Student: What chemical problem does this site on the DUF357 domain-containing protein pose for an antibody?

Tutor: Its helices present hydrophobic side chains mixed with charged groups and exposed backbone. A binder has to cover the oily surface without stripping water from polar atoms and leaving them unpaired. All the structures and binding effects we discuss are computed predictions, not laboratory measurements.

Student: The target sequence is: MLFISMCKAYAEREMNRMKTIFQSLEPVDHEFYRFAENYYKDGLHFFEKEMFPEAFEAFIISWAYLDVCLKLGIINVPDELRHYFTV

The starting antibody Fv is: VH: QVQLVQSGAEVKKPGSSVKVSCKASGGTFSDYGFSWVRQAPGQGLEWMGWIWAASGKANYAQKFQGRVIITADESSNTAYMELNSLKSEDTAVYYCAKLDLEIVPGEGVIFTLIPSIWGQGTMVTVSS VL: DIVLTQTPLSLPVSLGDQASISCRSSQSPVHSNGNSFIHWYLQKPGQSPKLLIYKTSNRASGVPDRFSGSGSGTDFTLKISRVEAEDLGVYFCSQSRGFTSITFGAGTKLELK

Computed backbone of the complex, before any changes:
């Protein structure tokens, strides 16, 4: 109930964050990166359907897979993006 | 299905090194993490470290830091564990295991590593 | 580092008995941040460990339904509703600290009386 009352603004903030991150990354051929991409796409779908709690969750999971990729050395991020991650 | 086949038993002298191989078949090797775990005779399981094949990034248990080197070779679909400066206490069966990583949504994001598929083990005996 | 404490260390049973094995984690049950899950393995004599239960309560493929896992916070339990001869061996619990390190319990030997 409380998450259903969360506004579009929270989901939109995470959507825009993930869009910025993906625009600056070079894709890699790894399942964790593919999971991150797929969760981002799911988030966009949920957002379009006005399912804002579901969109928010999908974007957070997408971010988590990218953070794992960074910490496992599967991706490198530009220094400008490092503040988005728990380094 | 993924299978892990390890190299054969070895007998080593103290002060020498051993390099155990773990060949993976099935699936996509570059997607995998591998953990090395040993078991001294009559003892429990002792985690040594892991590697993620795509990056070659490894992490080691404190006890083995400086003595163990874990590597992965995509061209042969093989992970390796090398243990240096062997002592009689290093006599054990050495296992490789494929790691599953799971991320579970909730109030926060939960991560867990699961050694899911194990090789058959490699006996390493260190004796003078 | 996580310490997993298994009890009992030895569990004598008769075939058909119910068996219960405990695993306690030194890792606090904080905000569910990667220390809420335990995994269970069976190692039969002369064999490598085999995954039985992952993420506390999920049976791995091919594992009979007489095995069940439960628990939360720092306290976890593996139960066998009716012990069969093929269930004899050593049971280990495992937990990771996020995706950085892995710990195993000392093991519980399930053996005939």
């Amino acid at each position: 109930m409380l998450f259903i009352s969360m506004c579009k603004a929270y989901a939109e903030r995470e959507m825009n964050r993930m869009k910025t991150i993906f625009q600056s990354l070079e894709p890699v051929d790894h399942e964790f990166y593919r999971f991150a991409e797929n969760y981002y796409k799911d988030g966009l779908h949920f957002f379009e359907k006005e399912m804002f709690p579901e969109a928010f969750e999908a974007f957070i999971i997408s971010w988590a897979y990218l953070d794992v990729c960074l910490k496992l050395g599967i991706i490198n991020v530009p220094d400008e993006l490092r503040h988005y991650f728990t380094v | 299905q993924v299978q892990l086949v390890q190299s054969g038993a070895e007998v080593k002298k103290p002060g020498s090194s051993v390099k155990v191989s773990c060949k993976a078949s099935g699936g996509t090797f570059s997607d995998y993490g591998f953990s090395w775990v040993r078991q001294a005779p009559g003892q429990g399981l002792e985690w040594m470290g892991w590697i993620w094949a795509a990056s070659g990034k490894a992490n080691y248990a404190q006890k083995f830091q400086g003595r163990v080197i874990i590597t992965a070779d995509e061209s042969s679909n093989t992970a390796y564990m090398e243990l240096n400066s062997l002592k009689s206490e290093d006599t054990a069966v050495y296992y490789c295991a494929k790691l599953d990583l799971e991320i579970v949504p909730g109030e926060g994001v939960i991560f867990t590593l699961i050694p899911s598929i194990w090789g058959q083990g490699t006996m390493v005996t260190v004796s003078s | 580092d996580i310490v997993l404490t298994q009890t009992p260390l030895s569990l004598p049973v008769s075939l058909g008995d119910q068996a219960s094995i405990s695993c306690r984690s030194s890792q606090s049950p904080v905000h569910s941040n990667g220390n809420s899950f335990i995994h269970w393995y069976l190692q039969k004599p002369g064999q490598s460990p085999k995954l039985l239960i992952y993420k506390t309560s999920n049976r791995a493929s091919g594992v009979p339904d007489r095995f069940s896992g439960s628990g939360s916070g720092t306290d976890f339990t593996l139960k066998i509703s009716r012990v069969e001869a093929e269930d004899l061996g050593v049971y280990f619990c495992s937990q990771s600290r996020g995706f950085t390190s892995i710990t195993f319990g000392a093991g519980t030997k399930l053996e005939l009386k």

How do we refer to the residues?

Tutor: H: marks the antibody's heavy chain and L: its light chain, while target residues have no prefix. Numbering is sequential along each chain shown. Each mutant is built on the working design, the best so far, and compared with it.

Student: What does H:Ala54Ser + H:Leu101Ile + H:Pro105Lys do?

Tutor: H:Ala54 grazes His30 and Ile74, H:Leu101 rests against Phe32 and Val68, and H:Pro105 meets Glu57 and Ile61. Predicted affinity falls sharply. The serine remains marginal, and the lysine forms a salt bridge with Glu57 but leaves Ile61. The new isoleucine misses Val68, and nearby H:Ile103 loses Ala64. Lost hydrophobic packing may outweigh the new charge pair, though no single mutation can be blamed.

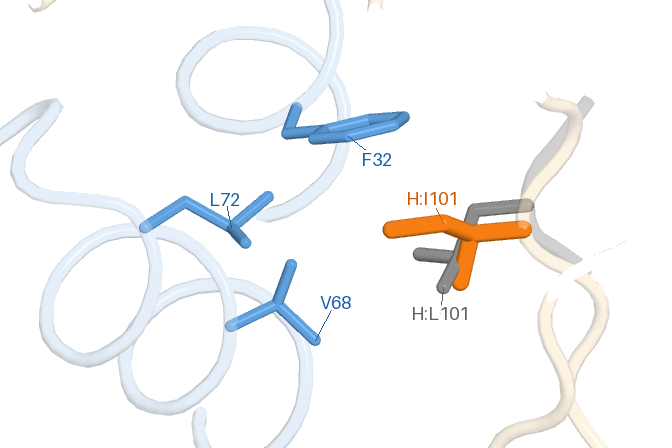
H:Leu101Ile, with the old side chain gray, the new one orange, and target residues Phe32, Val68 and Leu72 blue. Here and below, any dashes link polar atoms that lie close in one sampled model; the description keeps to bonds found in a majority of the models.

Student: H:Ser55 hydrogen-bonds to the backbone of Leu72 and touches Gly73. What happens with H:Ser55Ala?

Tutor: Computed binding goes down a long way. Alanine touches Leu72 without the hydrogen bond, and H:Lys57 stops packing against that leucine. Since only a hydroxyl is removed, its bond probably helps anchor CDR-H2 at the end of the target helix.

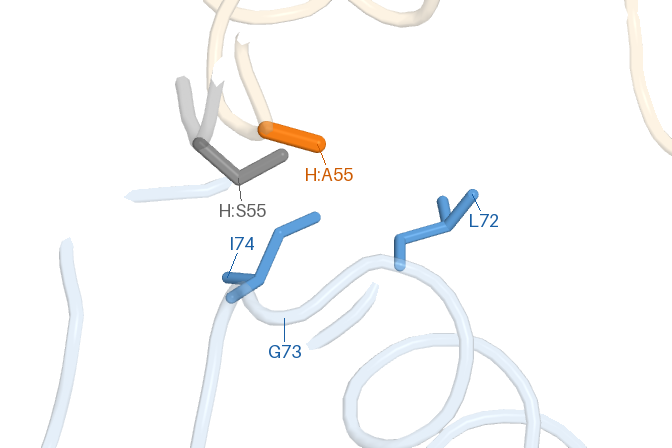
H:Ser55Ala beside Leu72, Gly73 and Ile74.

Student: And H:Trp52Ile + H:Phe111His?

Tutor: H:Trp52 covers Phe32 and Leu72, while H:Phe111 lies on Ala64 and Val68. With this pair, predicted affinity falls. The isoleucine keeps Leu72 but trades Phe32 for Ile74; the histidine retains its position's contacts and adds a hydrogen bond to Asp67. Elsewhere, H:Ile103 gains Val68 and H:Pro105 loses Glu57. Removing the broad ring from Phe32 is a plausible cost, but the two mutations cannot be separated.

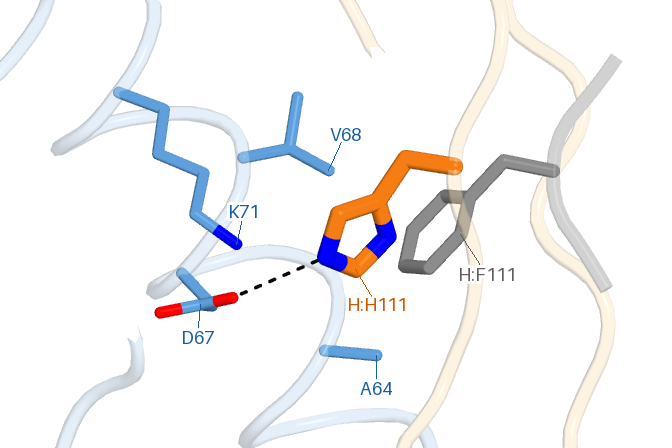
H:Phe111His with Ala64, Asp67, Val68 and Lys71.

Student: How does H:Ser55Phe fare?

Tutor: It replaces the serine bonded to Leu72's backbone, and predicted affinity falls steeply. The complex cannot be placed reliably, so the new contacts are unknown. A bulky ring cannot supply that hydrogen bond and may crowd the loop around Gly73.

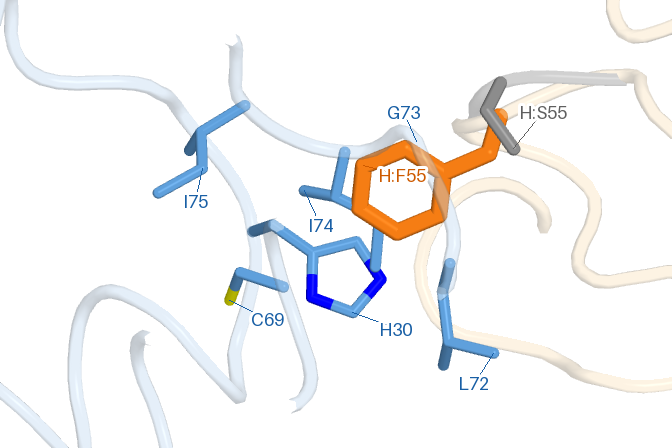
H:Ser55Phe overlaid on the earlier design's pose, near His30, Leu72, Gly73 and Ile74.

Student: What about H:Ser55Asp, at that same contact with Leu72 and Gly73?

Tutor: Computed binding goes far down, with no dependable arrangement of the complex. Serine probably donates its hydrogen bond to a backbone carbonyl. Charged aspartate cannot donate, and would be repelled by that oxygen.

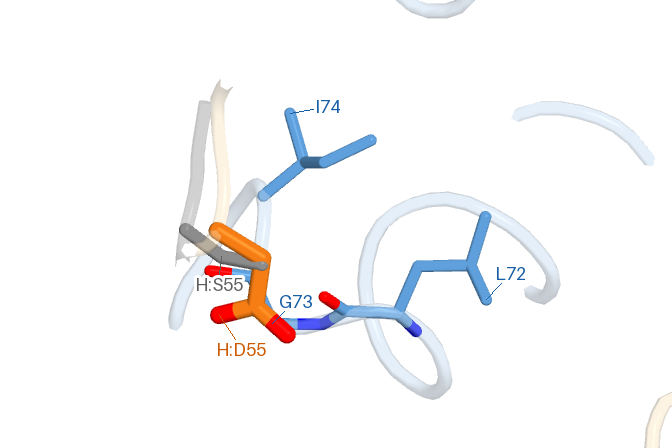
H:Ser55Asp superimposed on the earlier pose, beside Leu72, Gly73 and Ile74.

Student: In CDR-L3, L:Phe99 contacts Val68, Lys71 and Leu72. What follows from L:Phe99Leu?

Tutor: Predicted affinity rises, and this becomes the working design. Leucine keeps Val68 and Lys71 but no longer packs against Leu72. A smaller hydrophobic side chain may fit more comfortably, although the contacts alone do not explain the gain.

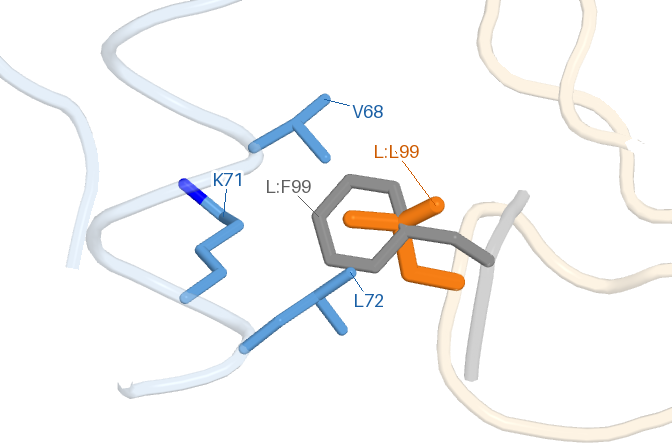
L:Phe99Leu with Val68, Lys71 and Leu72.

Student: What is the effect of H:Ala54Val?

Tutor: The alanine only brushes His30 and Ile74. Computed binding goes down sharply, even though valine now packs against both. Its branched side chain might strain the loop next to H:Ser55, but the contacts show no clear cause. Closer contact need not mean a better fit.

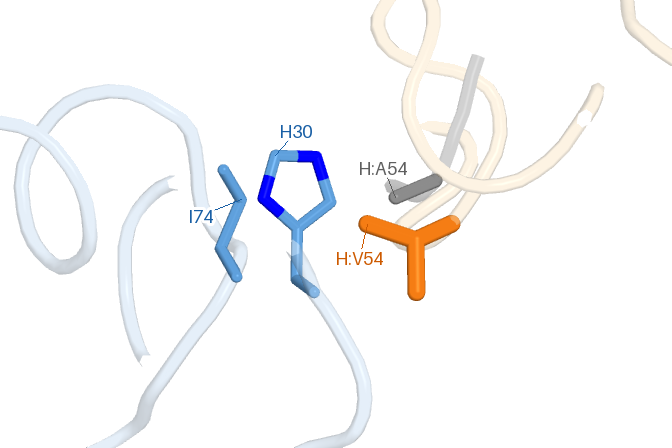
H:Ala54Val next to His30 and Ile74.

Student: And H:Phe111Tyr + L:Phe37Tyr?

Tutor: H:Phe111 sits on Ala64 and Val68, whereas L:Phe37 has no persistent target contact. Computed binding goes up, so both mutations join the working design. H:Tyr111 preserves the packing and also touches and hydrogen-bonds to Asp67. L:Tyr37 stays out of steady contact, and L:Leu99 now reaches Leu72. Tyrosine plausibly suits this spot by covering the oily patch while offering a hydroxyl to the carboxylate, though the light-chain mutation could contribute indirectly.

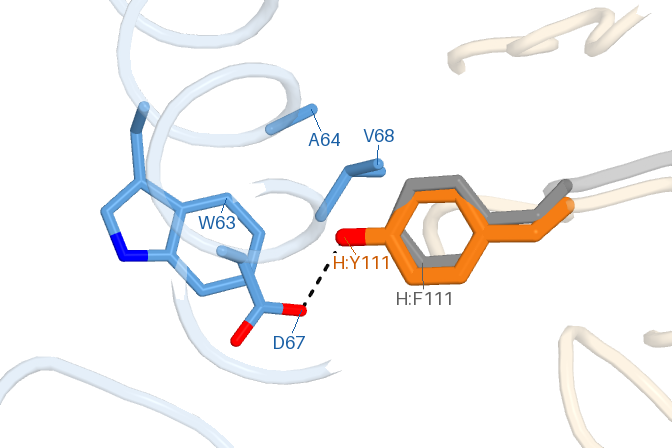
H:Phe111Tyr among Trp63, Ala64, Asp67 and Val68.

Student: What comes of H:Leu101Arg + H:Pro105Thr?

Tutor: In the working design, H:Leu101 contacts Phe32 and Val68, and H:Pro105 contacts Ile61. There is a large fall in predicted affinity, and the binding geometry becomes uncertain. Burying arginine's charge among hydrophobic residues is a likely penalty, but the threonine may matter too.

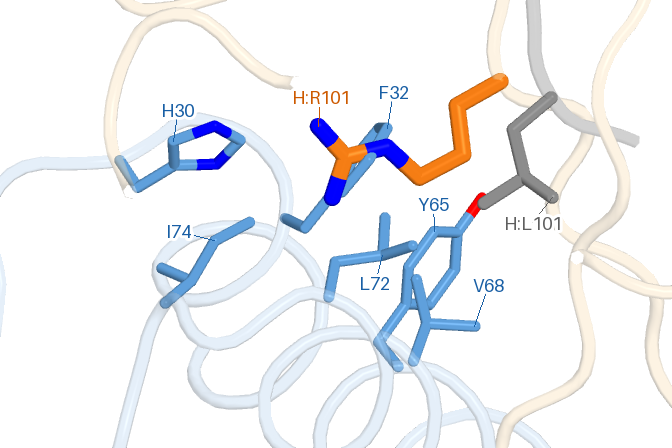
H:Leu101Arg laid onto the earlier pose, near Phe32, Tyr65, Val68 and Leu72.

Student: H:Thr112 makes no lasting contact with the target. What does H:Thr112Glu do?

Tutor: Computed binding is essentially unchanged, and the working design keeps threonine. Glutamate finds no steady partner on the target either, which probably explains why its charge is tolerated.

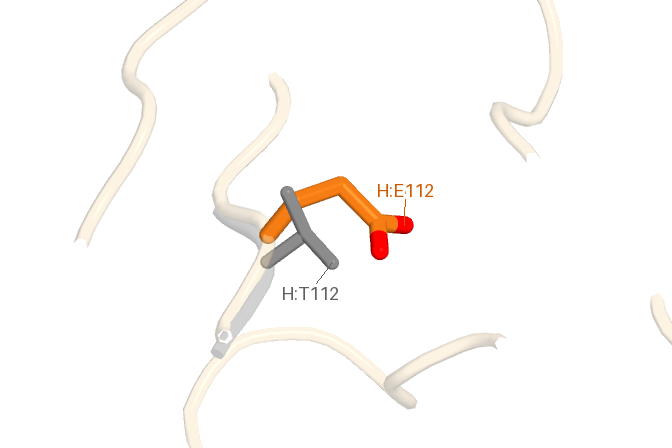
H:Thr112Glu, with no target residue close enough to draw.

Student: How about H:Ile103Lys + H:Tyr111Phe + L:Leu99Arg?

Tutor: H:Ile103 lies against Ala64 and Tyr65, H:Tyr111 covers Ala64 and Val68 while bonding to Asp67, and L:Leu99 meets Val68, Lys71 and Leu72. Predicted affinity falls heavily, and no trustworthy pose emerges. The mutant removes the hydroxyl facing Asp67 and puts positive charges on hydrophobic surfaces, one beside Lys71. Any of these could contribute.

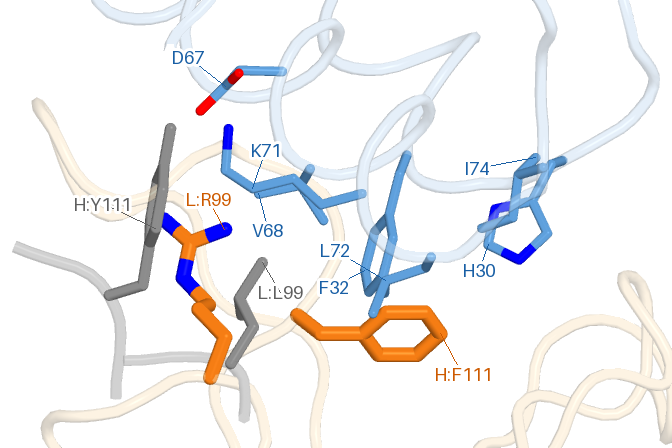
H:Tyr111Phe + L:Leu99Arg overlaid on the earlier pose, with Asp67, Val68, Lys71 and Leu72.

Student: What happens with H:Asp31Thr + H:Ser55Asn + H:Lys57Val?

Tutor: H:Asp31 forms a salt bridge with Arg34 and backbone-mediated hydrogen bonds with His30 and Glu31, touching Glu31 despite their like charges. H:Ser55 bonds to Leu72's backbone, and H:Lys57 bonds to Lys71's backbone while leaning on Leu72. Computed binding goes down greatly, leaving the new contacts unresolved. Disturbing several polar anchors together probably loosens the fit, with no way to apportion the loss.

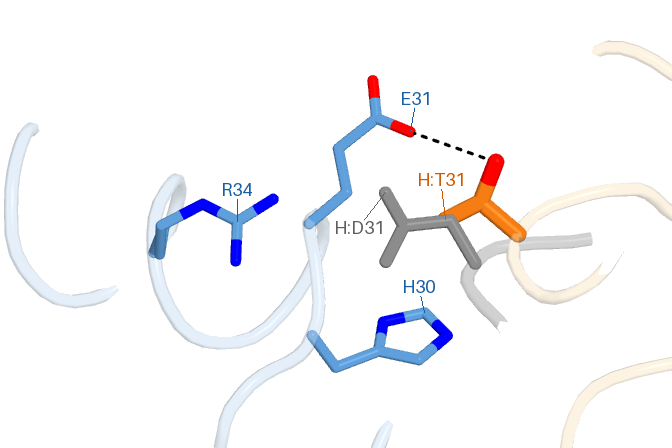
H:Asp31Thr near His30, Glu31 and Arg34.

Student: And H:Asp31Ser + H:Lys57Asn + H:Val109Ile?

Tutor: H:Asp31 and H:Lys57 begin with the contacts just described, while H:Val109 skims Ile60, Trp63 and Ala64. Predicted affinity falls by a wide margin. The serine hardly reaches the target, and the asparagine still touches Leu72 but bonds to its backbone instead of Lys71's. The isoleucine packs against Ile60 and Ala64, and H:Ile103 gains Val68. Extra packing apparently fails to repay the lost salt bridge and hydrogen bonds, although no mutation is isolated here.

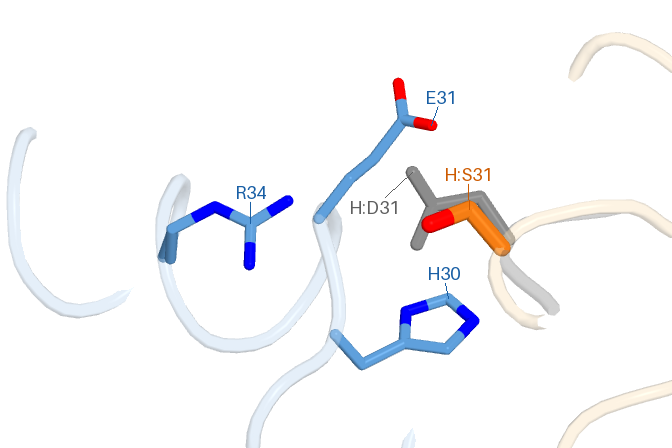
H:Asp31Ser with His30, Glu31 and Arg34.

Student: What does H:Pro105Val + L:Ser36Asn + L:Thr100Gly give?

Tutor: H:Pro105 rests on Ile61, and neither light-chain residue contacts the target consistently. Predicted affinity rises, and all three mutations are carried forward. Valine contacts Ile60 instead, the light-chain positions still lack steady contacts, and H:Trp50 loses Leu72. Valine may let CDR-H3 settle differently while staying hydrophobic, but indirect light-chain effects could equally explain the gain.

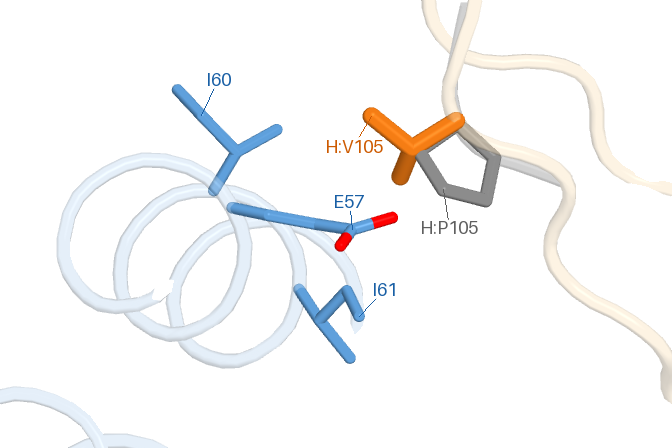
H:Pro105Val beside Glu57, Ile60 and Ile61.

Student: How does H:Ser55Gly + H:Leu101Gly + L:Leu99Val fare?

Tutor: H:Ser55 holds Leu72's backbone, H:Leu101 now spans Phe32, Tyr65 and Val68, and L:Leu99 touches Val68, Lys71 and Leu72. Computed binding goes down steeply, and the complex is too uncertain to read contacts from. Shrinking these side chains probably removes both the hydrogen bond and packing, and the glycines may also loosen their loops.

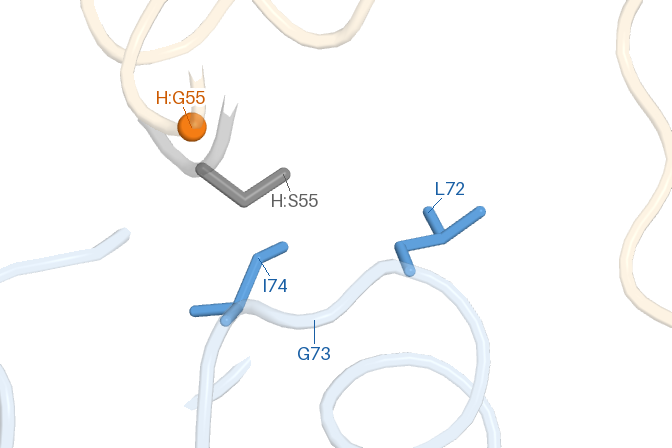
H:Ser55Gly placed on the earlier pose, near Leu72, Gly73 and Ile74.

Student: Which design is best overall?

Tutor: The one carrying H:Pro105Val + H:Phe111Tyr + L:Ser36Asn + L:Phe37Tyr + L:Phe99Leu + L:Thr100Gly. Its predicted affinity is far above that of the start, and its interface is modelled with confidence.

Its sequence is: VH: QVQLVQSGAEVKKPGSSVKVSCKASGGTFSDYGFSWVRQAPGQGLEWMGWIWAASGKANYAQKFQGRVIITADESSNTAYMELNSLKSEDTAVYYCAKLDLEIVVGEGVIYTLIPSIWGQGTMVTVSS VL: DIVLTQTPLSLPVSLGDQASISCRSSQSPVHSNGNNYIHWYLQKPGQSPKLLIYKTSNRASGVPDRFSGSGSGTDFTLKISRVEAEDLGVYFCSQSRGLGSITFGAGTKLELK

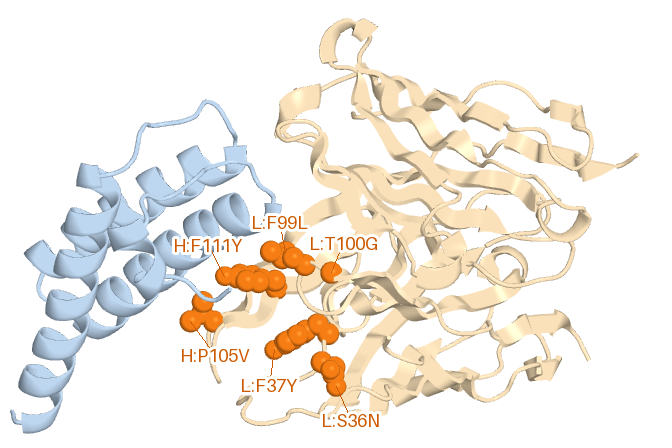
The whole final complex, with the target pale blue, the binder pale orange, and side chains that differ from the start as orange spheres.

Student: So what does this target want from a binder?

Tutor: The predictions favor a hydrophobic center with precisely placed polar anchors. Aromatic H:Trp52 and aliphatic H:Leu101, H:Ile103 and L:Leu99 cover Phe32, Ala64, Tyr65, Val68 and Leu72, with leucine preferred to phenylalanine at L:99. H:Val105 and H:Val109 extend that cover to Ile60 and Trp63.

Among the anchors, the clearest preference is for the small hydroxyl of H:Ser55 at Leu72's backbone. The favored design also pairs acidic H:Asp31 with Arg34, H:Lys57 with Lys71's backbone, and H:Tyr111 with Asp67, though that evidence comes from combined mutations.

The predictions argue against replacing H:Ser55 or enlarging H:Ala54 to valine. Less directly, they disfavor putting charges or glycine into the hydrophobic center, and giving up polar anchors for extra packing.